Student: The target is nucleoside 2-deoxyribosyltransferase from Gammaproteobacteria.

Its sequence is: MCQRYSGRVSGNRKVYLAGPFFTLAQLWLVEQAQRNLSDLGLDVFSPYHRVGHGTADEVVEKDLDAIRQADIVFAIGDALDSGTIYEVGYARARGIPVVFYAENESEGDLKMMEGSGCILSADYVTAIYKTLWVAAQK

The starting minibinder is: DRKEELKDELFILMARFLKLLSPEDRERYKEKAKNGDLEGRALYIVSEVLEAEDEGEDTEELEEEFDETVDEAEEAMN

Here is the predicted structure of the unmutated complex.
């Protein structure tokens, strides 16, 4: 092998991307995370699929099924969106690794994520390479 | 060997990530990674390999350091 990075990563690791997109800033971050993870060759299931889709039953079932199949969850934790927190709790109950990226939340508000074994990061780049580390092990 | 495959795959993924960053972002974030945990140091070493390749320099020692760093990080996780 001439160069190590000229090789291949075997298989497609599945990432469930959890995060809100009610504000323009939230949407931008979700789109950035989706793009970064996809460009790295990961198979990303993204909350953006919910744009224009209405029924709670259809959304929840699709999302929980995607979480069950995921190798890891990348969660955008800032604002502590209830849907995101629910999905993180579901993932951890099923033993699926979670990287929980949050810059602006207090340690007290993050205690459940820490105690349930989430990989916490207040730094986006750290959140990404922690995700890569876990994905490579799958 | 599964350990060898892990090191190769981590290297590839980290190199891809660094290449997505602008030169300015790469420089800024590699310093954060260097001062972080063992996984961050692994990312930093990959950045050094990429720079050495761009300059036509030998990468063998850096790649060995990457391998050792991955091994150390795996042991710390267990």
């Amino acid at each position: 092998m001439c160069q190590r990075y000229s090789g291949r990563v075997s298989g497609n690791r599945k990432v469930y991307l959890a995060g809100p997109f009610f504000t323009l800033a939230q949407l931008w971050l979700v789109e950035q995370a989706q793009r970064n993870l996809s460009d790295l060759g990961l198979d990303v299931f993204s909350p953006y699929h919910r744009v224009g889709h209405g029924t709670a039953d259809e959304v929840v079932e699709k999302d929980l099924d995607a979480i069950r199949q995921a190798d890891i969850v990348f969660a955008i934790g800032d604002a502590l969106d209830s849907g995101t927190i629910y999905e993180v709790g579901y993932a951890r109950a099923r033993g699926i690794p979670v990287v929980f990226y949050a810059e602006n939340e207090s340690e007290g508000d993050l205690k459940m994520m820490e105690g349930s074994g989430c990989i916490l990061s207040a730094d986006y780049v750290t959140a990404i390479y922690k995700t890569l580390w876990v994905a490579a092990q799958k | 060997d599964r350990k060898e495959e892990l090191k190769d795959e981590l290297f590839i993924l980290m190199a891809r990530f660094l290449k997505l960053l602008s030169p300015e972002d790469r420089e800024r974030y590699k310093e954060k990674a260097k001062n972080g945990d063992l996984e961050g140091r692994a990312l930093y070493i990959v950045s050094e390999v990429l720079e050495a390749e761009d300059e036509g320099e030998d990468t063998e020692e850096l790649e060995e350091e990457f391998d050792e760093t991955v091994d150390e990080a795996e042991e710390a996780m267990n």

Tutor: All structures and effects on binding discussed here are computed predictions, not measurements.

Student: The first step makes the binder substitutions R2→Y, E9→F and L43→W. What happens?

Tutor: Predicted affinity decreases sharply, and the binder cannot be placed reliably on the target. Originally, R2 hydrogen-bonds to the backbone of target A136, and L43 rests against target Y129. E9 hydrogen-bonds to target S10 and forms a salt bridge with target R13, which a phenylalanine side chain cannot do. That may explain the loss, though any of the substitutions could contribute. The starting design remains our template, the best design so far, on which the next step builds.

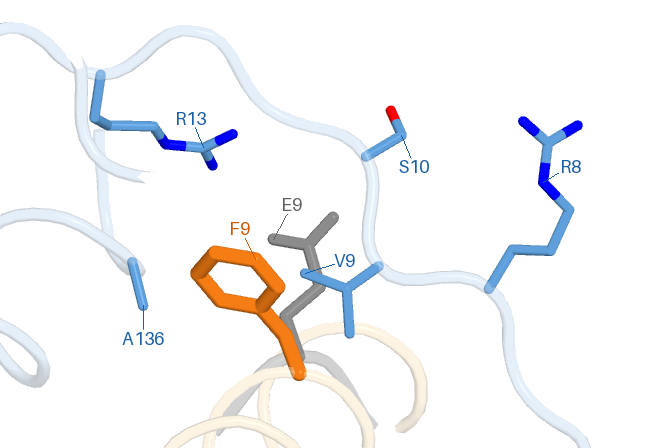
Binder E9→F is shown near target S10 and R13, with the old side chain gray, the new one orange and target residues blue. Dashes in these pictures mark polar contacts in a single prediction; the text follows the consensus of the predictions, so the two can differ.

Student: What about F11→V, M14→S and R16→Y, all in helix 1?

Tutor: This variant is predicted to bind more weakly. The smaller valine loses F11's contacts with target R4 and Y5. Serine trades M14's packing against target W133 for a hydrogen bond to target Y129. Tyrosine only grazes target L40, whose backbone accepts a hydrogen bond from R16. The losses seem to outweigh the gain, and the template stays.

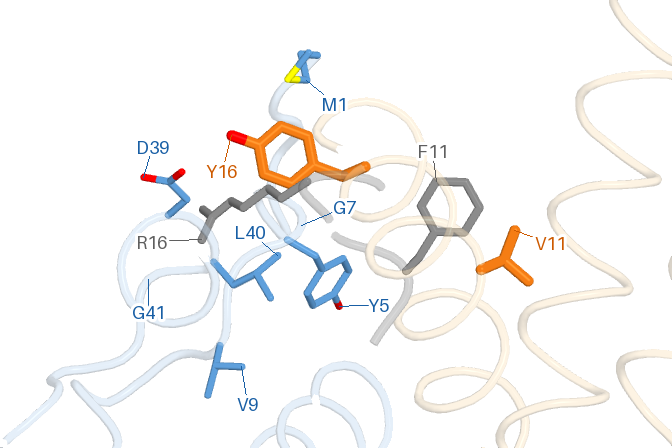
Binder R16→Y and F11→V appear with target Y5, G7, D39 and L40.

Student: And E9→Q, I12→V and D37→M?

Tutor: Predicted binding is greatly reduced, with no dependable bound structure. Removing the charges of E9 and D37 rules out their salt bridges to target R13 and K130, while valine shortens a side chain lying along the target's G7–V9 loop. Their separate costs are unknown, and none is kept.

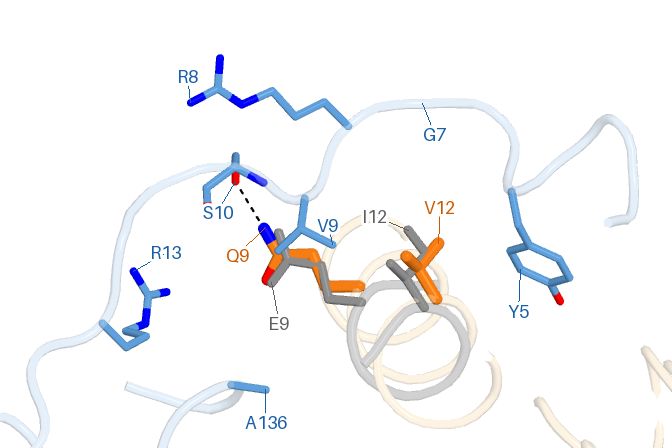
Binder E9→Q and I12→V are drawn beside target G7 through S10 and R13.

Student: What does F17→N do alone?

Tutor: It is predicted to be strongly deleterious and is dropped. F17 extends from helix 1 into a hydrophobic patch of target L40, V125, I128 and L132. The variant has no trustworthy placement, but asparagine is probably too small and polar to cover that surface.

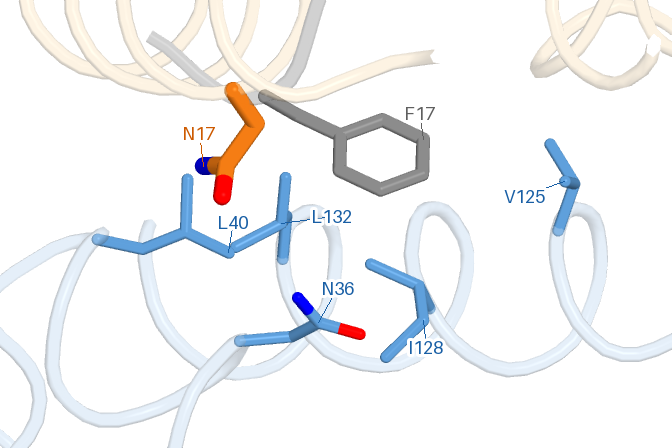
Binder F17→N is overlaid on the template's pose, near target L40, V125, I128 and L132.

Student: How does E39→F fare, in helix 3?

Tutor: The binder is predicted to bind far more weakly, and its position becomes uncertain. E39 lies against target Y129 and W133 while pairing with target K130. Phenylalanine might seem suited to those aromatic neighbors, but it gives up the salt bridge and may be too bulky. E39 stays.

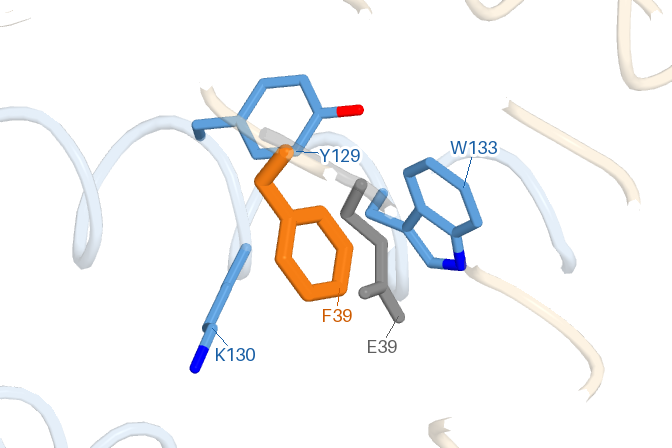
Binder E39→F is shown with target Y129, K130 and W133.

Student: What happens with F17→P?

Tutor: Predicted affinity decreases steeply, again without a reliable complex, so F17 remains. Proline cannot match the ring's reach into the hydrophobic patch. It also lacks a backbone amide hydrogen and may distort helix 1.

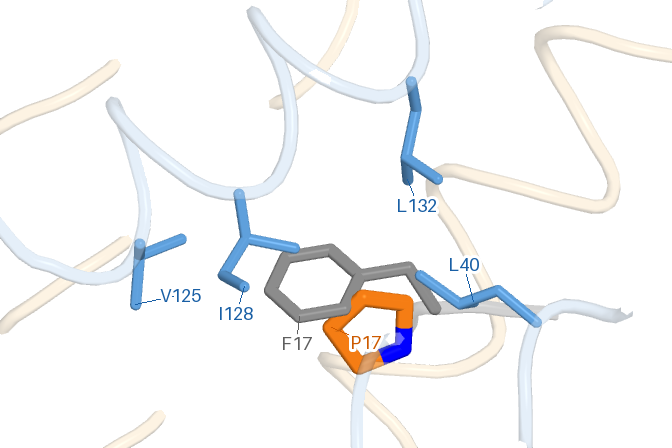
Binder F17→P appears among target L40, V125, I128 and L132.

Student: And E9→D?

Tutor: Predicted binding is improved. Aspartate keeps the hydrogen bonds to target S10 and the salt bridge to target R13, and now packs against S10 as well as target V9. Elsewhere, binder M14 gains contact with target Y129 and binder E39 gains hydrogen bonds to target Y129 and W133, although binder K32 loses its salt bridge to target D123. The shorter acid may let the binder settle more snugly. D9 enters the template.

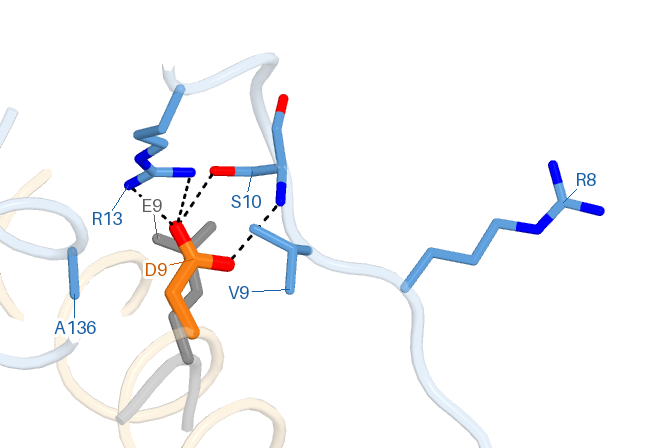
Binder E9→D is drawn beside target V9, S10 and R13.

Student: Next come L10→Q, F17→Q and Y29→W. What is their effect?

Tutor: Together they are predicted to be highly deleterious, leaving no credible binding arrangement. In the template, L10 covers target W133 and A136, F17 fills its hydrophobic patch, and Y29 hydrogen-bonds to target T126. Glutamines probably suit those nonpolar surfaces poorly, echoing F17→N, and tryptophan lacks tyrosine's hydroxyl. All are discarded.

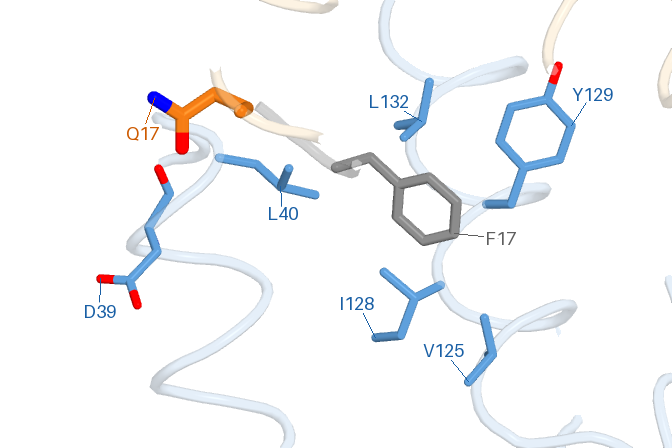
Binder F17→Q is overlaid on the template's pose, beside target V125, I128, Y129 and L132.

Student: What about R28→L, Y29→R and D67→V?

Tutor: Predicted binding is much reduced, so the template holds. L28 and V67 make no lasting target contact, forfeiting salt bridges to target D123 and R4, respectively. The new R29, in helix 2, pairs with target D123 but loses tyrosine's hydrogen bond to target T126. That replacement pairing apparently cannot make up for the losses.

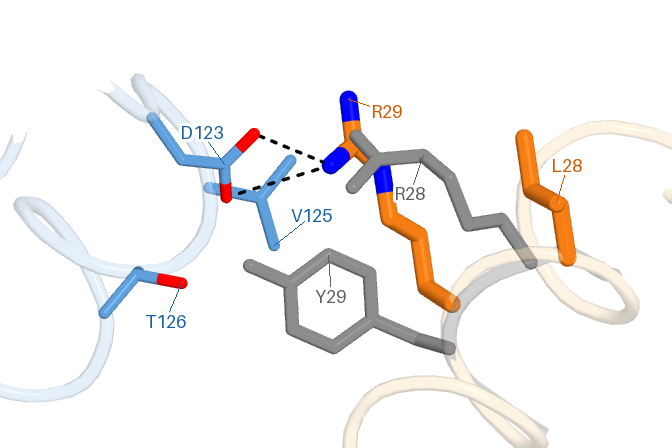
Binder Y29→R and R28→L are shown near target D123, V125 and T126.

Student: How do D8→E, F11→I and L13→Y turn out?

Tutor: This design is predicted to bind more tightly. Y13 retains leucine's contacts with target V9, L40 and A136 and also reaches target R13, G41, L42 and L132. Meanwhile, E8 loses the salt bridge to target R4, and I11 touches R4 but gives up target C2 and Y5. Fuller packing by the tyrosine ring is a plausible reason for the gain, although this step does not isolate it. All three join the template.

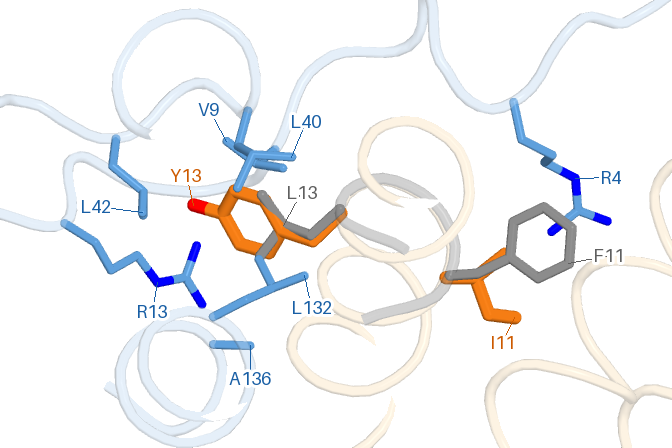
Binder L13→Y and F11→I appear with target R4, V9, R13, L42 and L132.

Student: What does R16→K do?

Tutor: Predicted binding is essentially unchanged. Arginine hydrogen-bonds to the backbone of target Y5, G7 and L40, whereas lysine only leans against L40. Those bonds may add little overall, or gains elsewhere, such as binder L6 meeting target A136, may compensate. The template keeps R16.

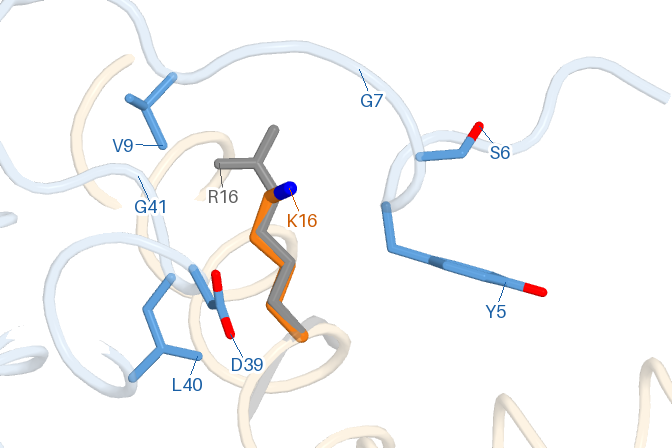
Binder R16→K is drawn with target Y5, G7 and L40.

Student: And R2→W?

Tutor: It is predicted to be about neutral and is not adopted. R2, at the start of helix 1, hydrogen-bonds to the backbone of target K138 but sits near the positive target R13. Tryptophan finds no stable contact, so losing an attraction and a repulsion together may roughly cancel out.

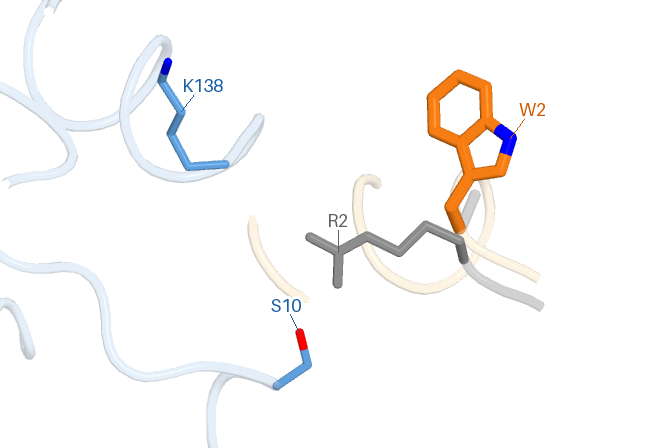
Binder R2→W is shown with target S10 and K138.

Student: What follows from E5→R?

Tutor: Predicted affinity increases. Like glutamate, arginine touches target S10, but it adds a hydrogen bond to the backbone of target K138. It also brings a positive charge near target R13, while binder R2 gives up both that proximity and its own bond to K138. This exchange alone does not clearly explain the gain. New packing of binder L6 against target A136 and binder I11 against target Y5 may help. R5 is carried forward.

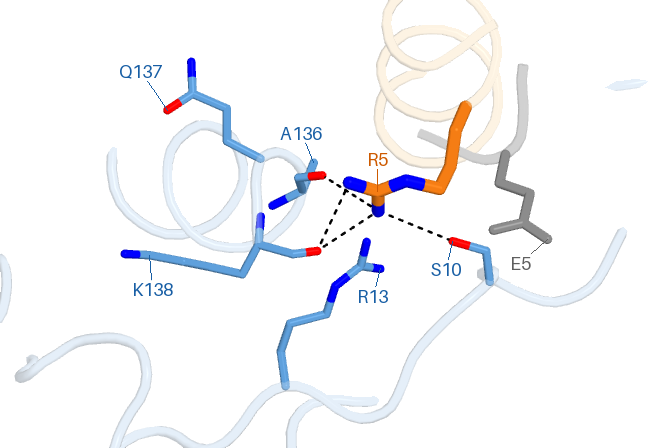
Binder E5→R appears beside target S10, R13 and K138.

Student: How about L6→I?

Tutor: This leaves predicted binding about the same. Both isomers rest against target A136 and Q137, suggesting that the site tolerates either branching pattern. The template retains L6.

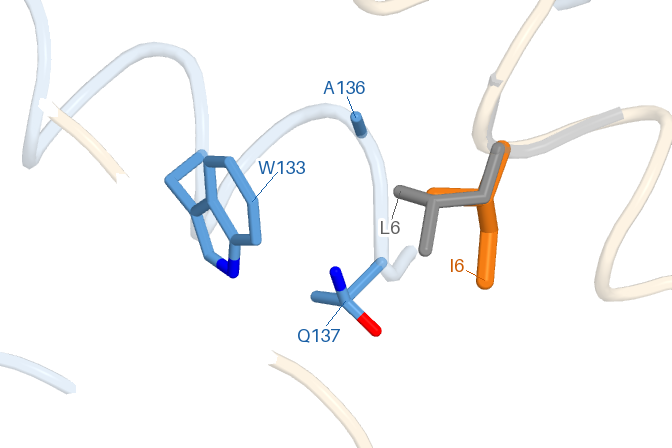
Binder L6→I is drawn near target W133, A136 and Q137.

Student: What do I12→V, Y13→R and E39→I do?

Tutor: Predicted affinity decreases greatly, and no convincing complex emerges. Y13 lies among hydrophobic target residues and hydrogen-bonds to target R13, so arginine there could bury a positive charge beside another. Isoleucine cannot keep E39's salt bridge to target K130, and valine offers the target's G7–V9 loop less surface than I12. Any of these could matter, and the template is left as it is.

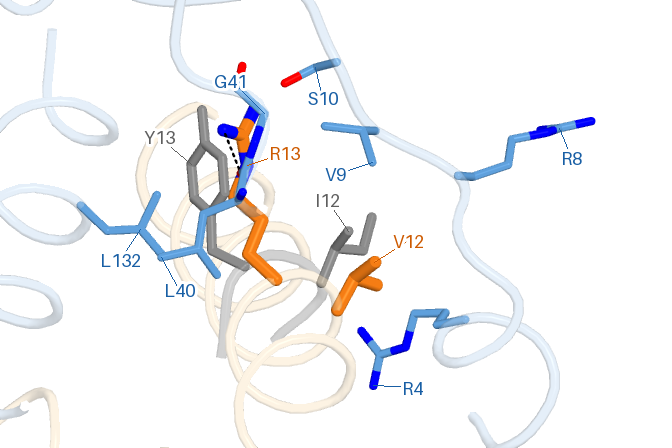
Binder Y13→R and I12→V are shown with target R8, V9, L40 and L132.

Student: And L6→I together with G40→A and F66→Y?

Tutor: The combination is predicted to be beneficial and becomes the template. I6 keeps leucine's contacts with target A136 and Q137. A40, like glycine, only brushes target Y129, though alanine may steady helix 3. In helix 4, Y66 packs against target R4, which phenylalanine scarcely reaches. Binder M14 and F17 also gain contact with target Y129. Since L6→I alone is about neutral, the benefit probably involves A40, Y66 or both.

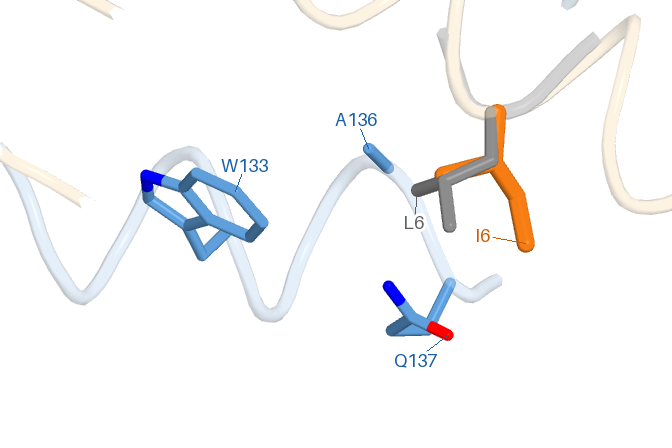
Binder L6→I appears alongside target W133, A136 and Q137.

Student: Which design is best overall?

Tutor: This last template, which is predicted to bind far more tightly than the start and has a confidently modelled interface. It carries E5→R, L6→I, D8→E, E9→D, F11→I, L13→Y, G40→A and F66→Y.

Its sequence is: DRKERIKEDLIIYMARFLKLLSPEDRERYKEKAKNGDLEARALYIVSEVLEAEDEGEDTEELEEEYDETVDEAEEAMN

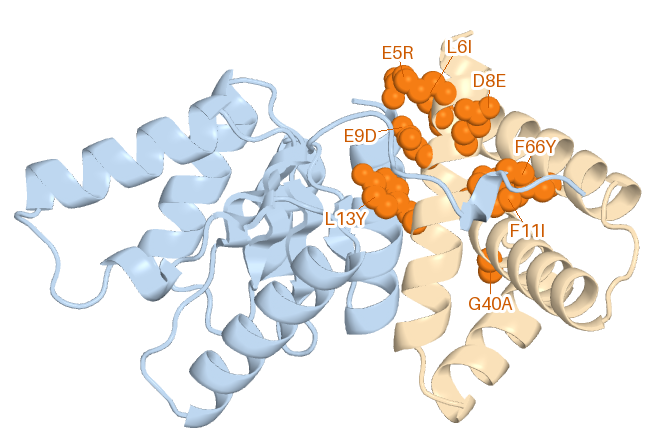
The whole final complex is shown with the target pale blue, the binder pale orange and side chains that differ from the start as orange spheres.

Student: So what does this target want from a binder?

Tutor: The predictions favor a hydrophobic face on helix 1, bordered by well-placed acids. Binder F17 supplies a large nonpolar ring for target V125, I128, Y129 and L132. Position 9 suits an acid, aspartate more than glutamate, for target S10 and R13. Binder E39 pairs with target K130 while lying against target Y129 and W133, and arginine at position 5 reaches the backbone at the target's C-terminus. Single substitutions support each of these choices.

Evidence from combined substitutions is less direct. It favors binder Y13 between target V9, L42 and L132, binder I12 along the target's G7–V9 loop, and nonpolar binder L10 and M14 against target W133. It also supports keeping binder R28, Y29 and D67 as partners for target D123, T126 and R4, respectively.

Binder positions 2, 6 and 16 tolerate tryptophan, isoleucine and lysine, respectively. What the predictions disfavor is a polar residue or proline at 17, a hydrophobic replacement for E39 and, less certainly, removing the charge at 9 or placing a positive one at 13.